Reshaping a minibinder against a bacterial Fido domain

A phenylalanine sits at the end of a helix on our target, a bacterial Fido domain-containing protein. The helix leading up to it mixes oily and polar side chains, and the nearby loops carry several positive charges. Against this surface we try substitutions in a helical minibinder of 64 residues. The structures are computed, and every change in binding reflects how a structure prediction model rates that variant's interface, with nothing measured.

Target sequence: MIDETQPLGVTNHEDISGLKQPQLTTRGARNAAELENITRAYLKYVFKPTRKKIQGDWITDKFIRDVHLNMFGDIWDWAGKYRTDSRNIGIDYHLIPEQIGVLCGDFKYWNSPHSSMPVLEVAARLQNRLTRIHPFANGNGRHARLITDIYLKSKNHRLPKWPQIQLMEQGNRIRNQYIEAMKKADQENYAPLIQFIDNFVGNEKEGTT

Starting binder: SLREDVLEFVKDKIEAYENSEDKEAVYEDFRETLENLESMTKFFGMDKMVEFVRGLKRILFGEN

This is the structural model for those sequences.
Amino acid sequence: MIDETQPLGVTNHEDISGLKQPQLTTRGARNAAELENITRAYLKYVFKPTRKKIQGDWITDKFIRDVHLNMFGDIWDWAGKYRTDSRNIGIDYHLIPEQIGVLCGDFKYWNSPHSSMPVLEVAARLQNRLTRIHPFANGNGRHARLITDIYLKSKNHRLPKWPQIQLMEQGNRIRNQYIEAMKKADQENYAPLIQFIDNFVGNEKEGTT
Amino acid sequence: SLREDVLEFVKDKIEAYENSEDKEAVYEDFRETLENLESMTKFFGMDKMVEFVRGLKRILFGEN
């Protein structure tokens, strides 16, 4: 269900046809380069903007693709492009542009003066929807979480410390909680996912001064 | 390199602080952002980068 089964940034050893840097001959080298690319994306979208200068960025189709491009584009030629193939998870790829458009319209409303939706609920809805659409060939889970982080930063909210390794370990209790929360969100019950996100935000007691 | 990118980010934050009309808010954002960067690099297992970020925090904020 969730794309987090691939923490190394590749689907398998046979799926390196999109590699842009042929000198990256080992899985370790590709993983390290990918992590550096993702870190630069965080610097650009999350860390560089200041809280007082963050204007409400509208999440658009182009923004969604550009974030994915900035996360993976130094390494992979599929970066920033919606998939064009059928998968066991995600929607029919023919529907991706339309359903991304629907999500962007929903976000525009959720993030408007006409909505009183709590910040963590908007974050949960964004993350769940992107995961359910599954718009890219790879990296959808990490992309959805970065989109969530960008949104939270734009609202001056503390960011979750995502347990990425645990999310990828089959049988891990934290992974199972996340999967169940996503299943509930698929049924429009966002409370478990909101609680999951909040649990990884909230260490405000640790000597905040 | 990634270190160079982090240093450029730090320089941008220092400039924002120096030019800000609300220096306390910018300082708080800067401190929290470096804490988040450290946490992210720890998660990714980037040990040398973790130590680099900790060094920056000590220089900039006097933290241990």
């Amino acid at each position: 269900m969730i794309d987090e089964t691939q923490p190394l940034g590749v689907t398998n050893h046979e799926d390196i046809s999109g590699l842009k840097q042929p000198q990256l001959t080992t899985r370790g080298a590709r993983n390290a380069a990918e992590l550096e690319n993702i870190t630069r994306a965080y610097l650009k979208y999350v860390f560089k903007p200041t809280r007082k200068k963050i204007q409400g960025d509208w999440i658009t189709d182009k923004f969604i693709r550009d974030v994915h491009l900035n996360m993976f584009g130094d390494i992979w030629d599929w970066a920033g492009k919606y998939r064009t193939d059928s998968r066991n998870i995600g929607i029919d790829y023919h529907l991706i542009p339309e359903q991304i458009g629907v999500l962007c319209g929903d976000f525009k409303y959720w993030n408007s003066p006409h909505s009183s939706m709590p910040v963590l609920e908007v974050a949960a809805r964004l993350q769940n929807r992107l995961t359910r659409i599954h718009p890219f060939a790879n990296g959808n889970g990490r992309h959805a979480r970065l989109i969530t982080d960008i949104y939270l930063k734009s609202k001056n909210h503390r960011l979750p410390k995502w347990p990425q390794i645990q999310l990828m370990e089959q049988g891990n209790r934290i992974r199972n909680q996340y999967i169940e929360a996503m299943k509930k969100a698929d049924q429009e019950n966002y409370a478990p996912l909101i609680q999951f996100i909040d649990n990884f935000v909230g260490n405000e007691k640790e000597g905040t001064t | 390199s990634l270190r160079e990118d982090v240093l450029e980010f730090v320089k941008d934050k220092i400039e924002a602080y120096e030019n800000s009309e609300d220096k306390e808010a910018v300082y708080e954002d800067f401190r929290e952002t470096l804490e988040n960067l450290e946490s992210m690099t720890k998660f990714f297992g980037m040990d040398k980068m973790v130590e680099f970020v900790r060094g920056l925090k000590r220089i900039l904020f006097g933290e241990n």

Each round modifies the reference, meaning the best design so far. All substitutions are in the binder.

Round 1. What do L37K and F43Y, both in helix 2, do together?

Result: The pair is predicted to weaken binding sharply. In the reference, binder L37 rests against target F47, and binder F43 against target Q164. The variant cannot be placed reliably, so its contacts are unknown. A charged lysine probably suits the oily spot beside F47 poorly, though the tyrosine may share the blame.

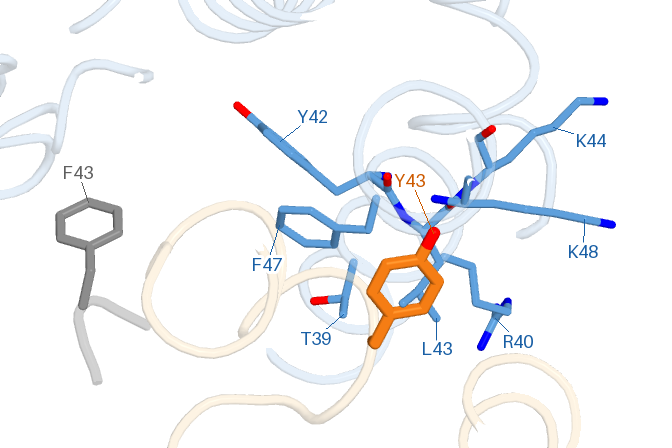
F43Y is overlaid on the reference pose near target T39, Y42 and F47, with the old side chain gray, the new one orange and target residues blue. The close-ups each come from a single predicted structure, whose polar contacts are dashed; some don't hold up in repeat predictions, and the text doesn't count them.

Round 2. How does L2N, at the start of helix 1, fare?

Result: Predicted binding is much weaker. Binder L2 lies against target E36 and T39, whose side chains offer carbon surface as well as polar groups. Asparagine is similar in size but polar, and likely covers that surface less well. No dependable binding position emerges.

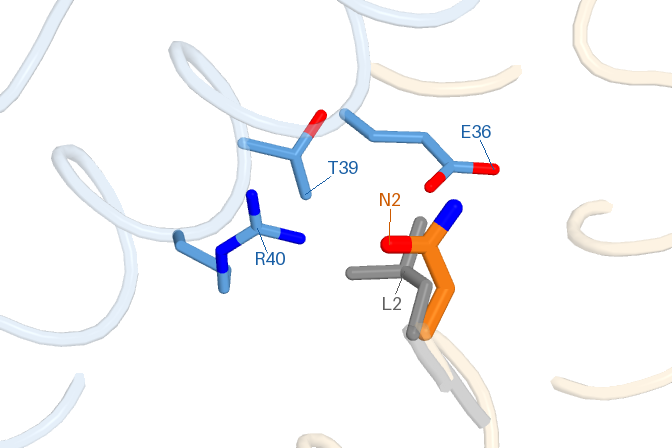
L2N is overlaid on the reference pose beside target E36, T39 and R40.

Round 3. What about T33S with L37E, a turn apart in helix 2?

Result: These substitutions are predicted to weaken binding greatly. Both original residues touch target F47, and the variant's placement is uncertain. Serine gives up a methyl group and glutamate brings a charge, so either could spoil the nonpolar cover around the ring.

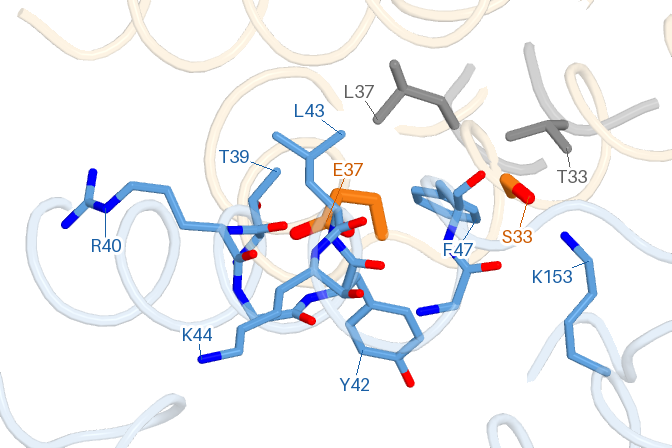
T33S and L37E are overlaid on the reference pose near target L43, F47 and K153.

Round 4. What happens with M40F in helix 2?

Result: It is predicted to weaken binding. Binder M40 fits among target T39, Y42 and F47. Phenylalanine keeps the hydrophobic character, but its rigid ring may not fit where a flexible chain does. The modelled complex is too uncertain to confirm this.

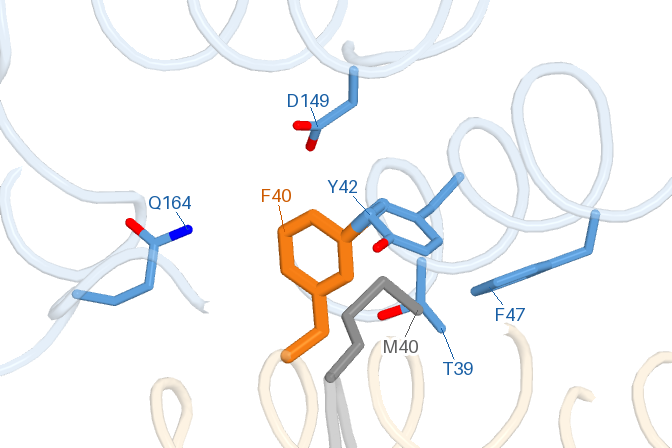
M40F is shown with target T39, Y42 and F47.

Round 5. How does K57R, in helix 3, compare?

Result: This substitution is predicted to strengthen binding greatly, and it joins the reference. Both side chains are positive, and neither makes a consistent contact with the target. Elsewhere, binder F44 gains contact with target Q164, but the contacts do not explain so large a change.

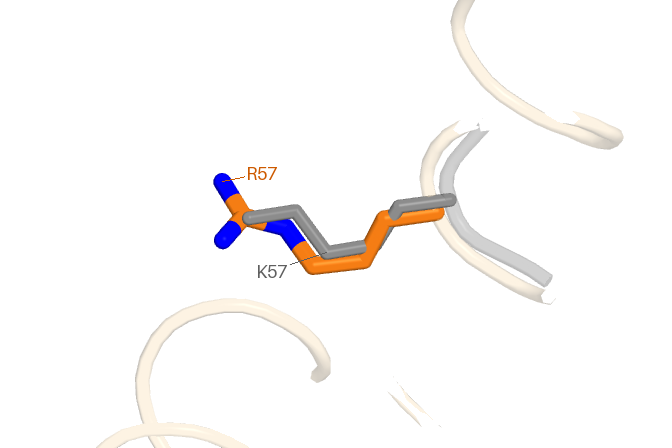
K57R is shown with no target residue close enough to draw.

Round 6. What do E32D and L37I do in helix 2?

Result: Together they are predicted to weaken binding severely. Binder E32 forms a salt bridge with target R158, while binder L37 now meets target L43 and F47. The variant has no reliable placement. Aspartate's shorter reach could matter, as could isoleucine's branching next to the backbone, and this round cannot separate them.

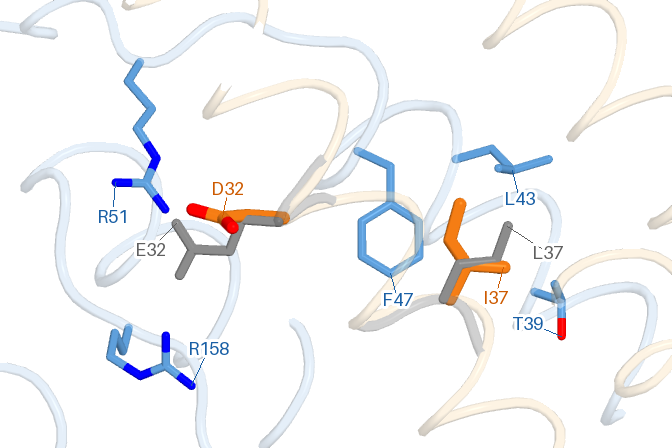
L37I and E32D are overlaid on the reference pose near target L43, F47 and R158.

Round 7. What follows from M40Y in helix 2 and M46H in the loop after it?

Result: Binding is predicted to weaken greatly. Binder M40 normally nestles against target T39, Y42 and F47, and binder M46 against target L35 and E36. The new contacts are unresolved. Tyrosine may be awkwardly bulky, like phenylalanine before it, while histidine makes an oily contact more polar.

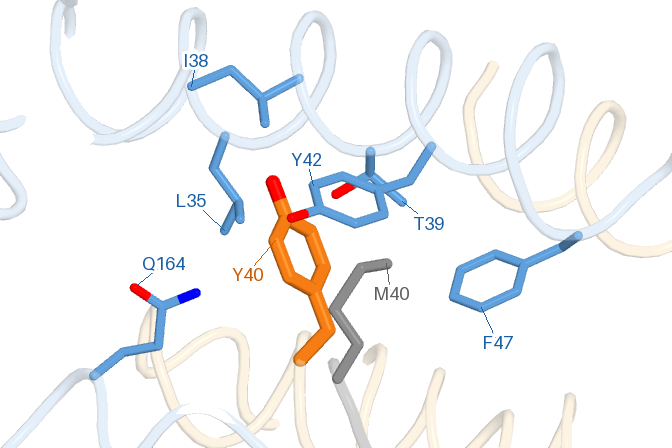
M40Y is shown with target I38, T39, Y42 and F47.

Round 8. How does F9Y in helix 1 turn out?

Result: It is predicted to weaken binding sharply. Binder F9 sits against target L43, F47 and K48. Tyrosine adds only a hydroxyl, yet the binder no longer docks convincingly. That group may lack room, or a hydrogen-bond partner to make up for leaving water.

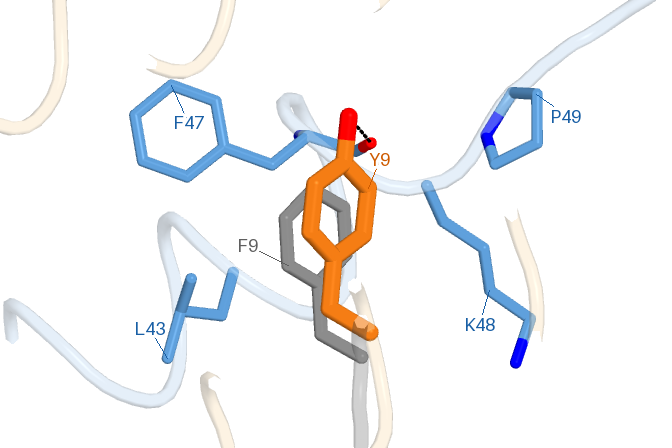
F9Y is shown with target L43, F47, K48 and P49.

Round 9. What does L2W do in helix 1?

Result: The prediction is much weaker binding. Leucine's fit against target E36 and T39 gives way to an uncertain arrangement. Since both polar asparagine and bulky tryptophan fare badly, this position seems to prefer a moderately sized hydrophobic side chain.

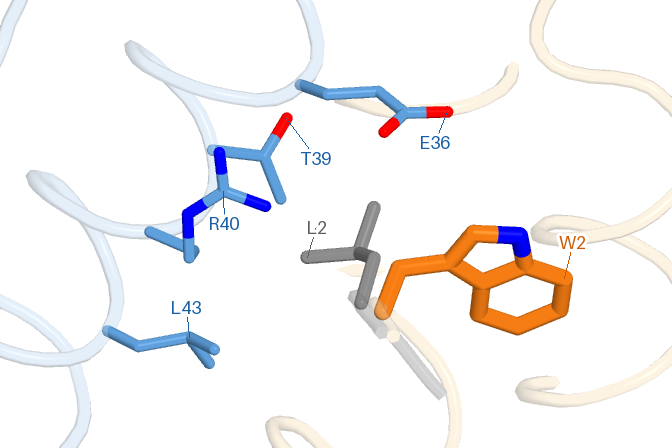
L2W is overlaid on the reference pose beside target E36, T39, R40 and L43.

Round 10. How about D29P with E35K, both in helix 2?

Result: The combination is predicted to weaken binding severely. Binder D29 pairs with the positive charge of target K153, and binder E35 only grazes target R158. Proline removes a negative charge and can distort a helix, while lysine may be repelled by these basic residues. With no trustworthy complex, either explanation remains possible.

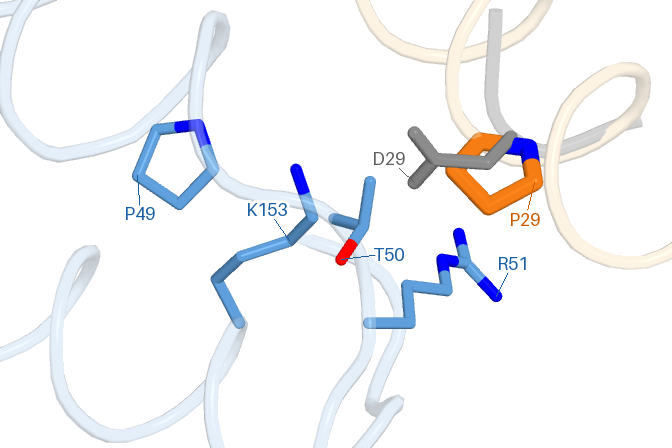
D29P is overlaid on the reference pose near target P49, R51 and K153.

Round 11. What is the effect of N36I in helix 2?

Result: Predicted binding is essentially unchanged, so the reference keeps N36. Isoleucine preserves the contact with target F47 and adds one with target L159. Among other shifts, binder E32 gains a hydrogen bond to the backbone of target L159, while binder D12 loses its salt bridge to target K48. The gains and losses may cancel.

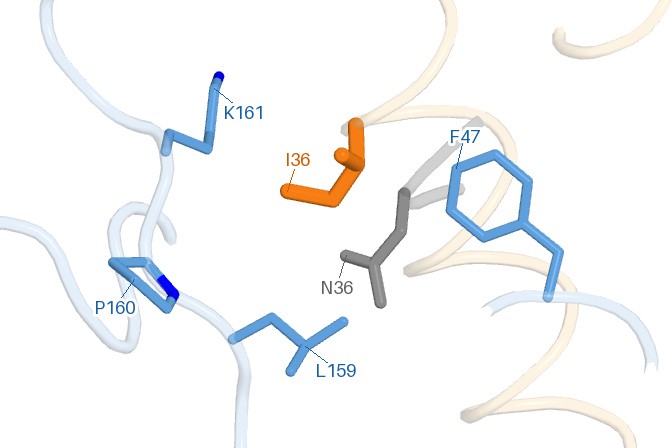
N36I is shown with target F47, L159, P160 and K161.

Round 12. How does D29E in helix 2 compare?

Result: It is predicted to weaken binding greatly. Glutamate retains the charge that binder D29 uses to pair with target K153, but is one carbon longer. Geometry may therefore matter, although the variant's position is too doubtful to show why.

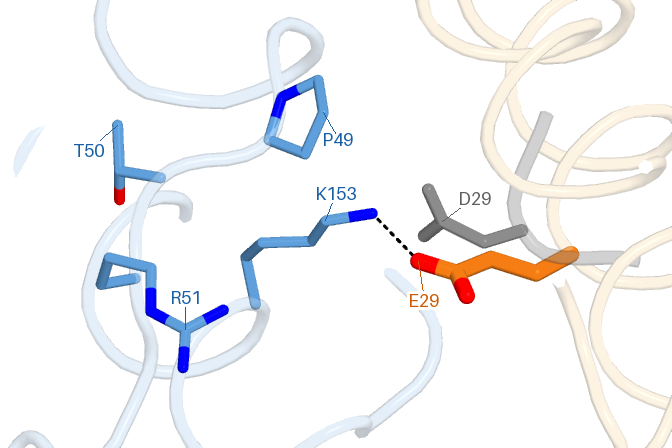
D29E is shown with target P49, R51 and K153.

Round 13. What happens with M46I in the loop?

Result: Binding is predicted to weaken sharply. Methionine reaches both target L35 and E36, whereas isoleucine reaches only L35. The binder shifts, picking up contacts such as its F43 with target M168, while its K13 loses a hydrogen bond to the backbone of target K48. Methionine's long, flexible chain may help seat the binder.

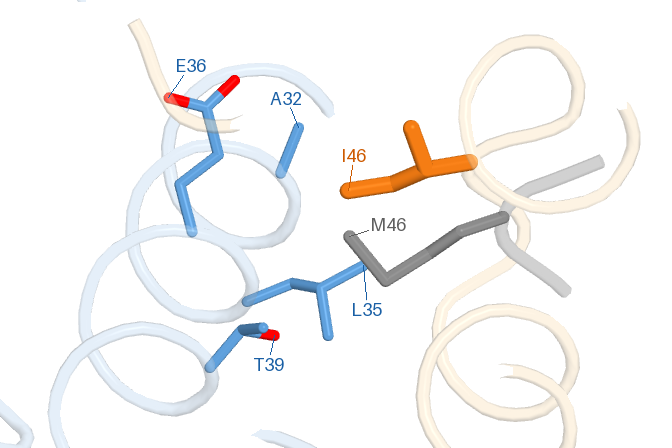
M46I is shown with target A32, L35, E36 and T39.

Round 14. What does S39E do in helix 2?

Result: Much weaker binding is predicted. Binder S39 lies against target K161. Glutamate could in principle pair with that lysine, but the variant finds no well-defined position. Perhaps the spot has room only for a small side chain.

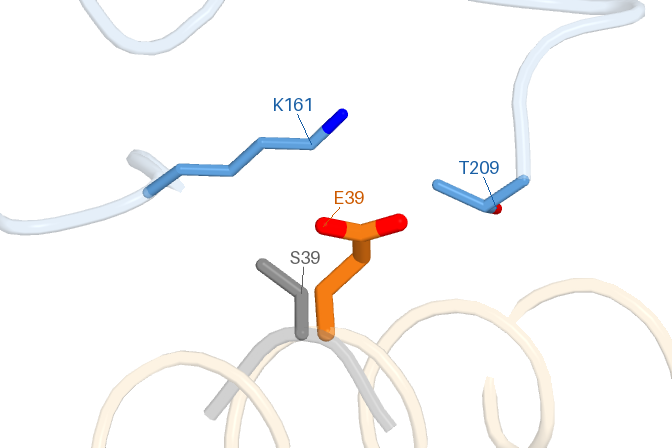
S39E is shown with target K161 and T209.

Round 15. How does K13W in helix 1 fare?

Result: It is predicted to strengthen binding greatly and is carried forward alongside K57R. Tryptophan keeps the hydrogen bond to the backbone of target F47 and still touches target K48, though it no longer bonds to that residue's backbone. It also reaches target P49, as binder A16 now does, while binder F9 loses contact with K48. A broad ring against proline plausibly helps, as may removing the positive charge that sat near target K153.

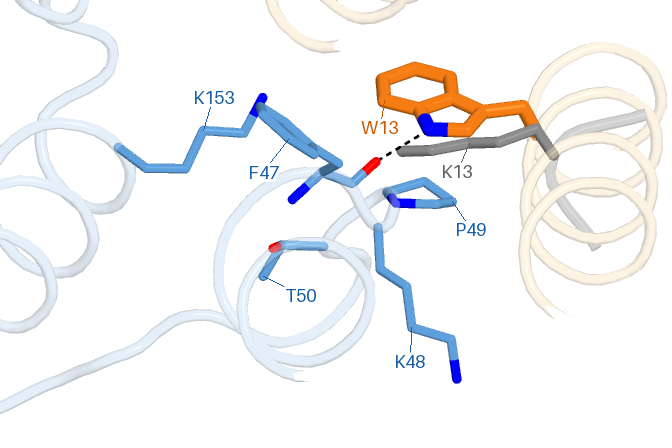
K13W is shown with target F47, K48, P49 and K153.

Round 16. What do M40L and F43N do together in helix 2?

Result: The pair is predicted to strengthen binding, and both enter the reference. Leucine keeps methionine's contacts with target T39, Y42 and F47. Binder F43 by now only brushes target K161, W162 and I165, whereas asparagine hydrogen-bonds to the backbone of target W162 and rests against target Q164. The new bond and leucine's compact shape could each contribute, but neither substitution is tested alone.

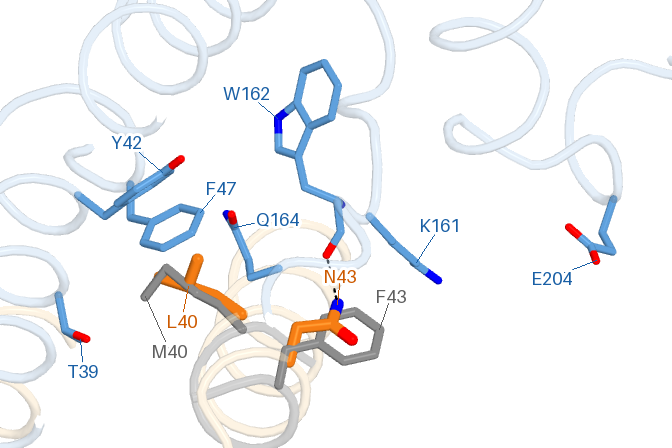
M40L and F43N are shown with target T39, Y42, F47, W162 and Q164.

The best design overall carries K13W, M40L, F43N and K57R, and is predicted to bind much more strongly than the start.

Final binder: SLREDVLEFVKDWIEAYENSEDKEAVYEDFRETLENLESLTKNFGMDKMVEFVRGLRRILFGEN

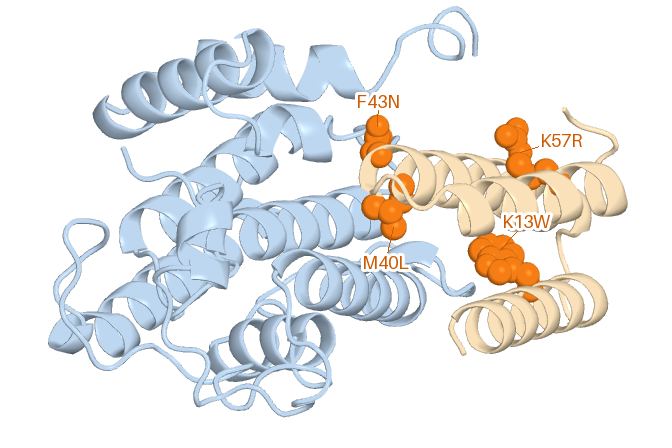
The final complex shows the target in pale blue and the binder in pale orange, with side chains that differ from the start as orange spheres.

So what does this target want? The predictions favor closely fitted hydrophobic cover around target F47 and its helix neighbors: phenylalanine at binder position 9 and leucines at 37 and 40, flanked by binder T33 and N36, with isoleucine also tolerated at 36. Toward target L35, I38 and T39, binder L2, F44 and M46 continue that oily surface.

At the edges, the predictions favor tryptophan at binder position 13 against target P49, a small serine at 39 and, alongside L40, asparagine at 43 to bond with the target backbone. Arginine at binder position 57 is favored for reasons the contacts leave open. Binder D29 also looks worth keeping, although its salt bridge is not among the final contacts.

The substitutions to avoid are aromatic rings at binder position 40, tyrosine at 9, polar or very bulky residues at 2, isoleucine at 46, and glutamate at 29 or 39. Replacing binder L37 looks risky too, though it is only ever tested with a second substitution. Keeping a side chain's charge or oily character is often not enough to preserve predicted binding here, because its length and shape appear to matter as well.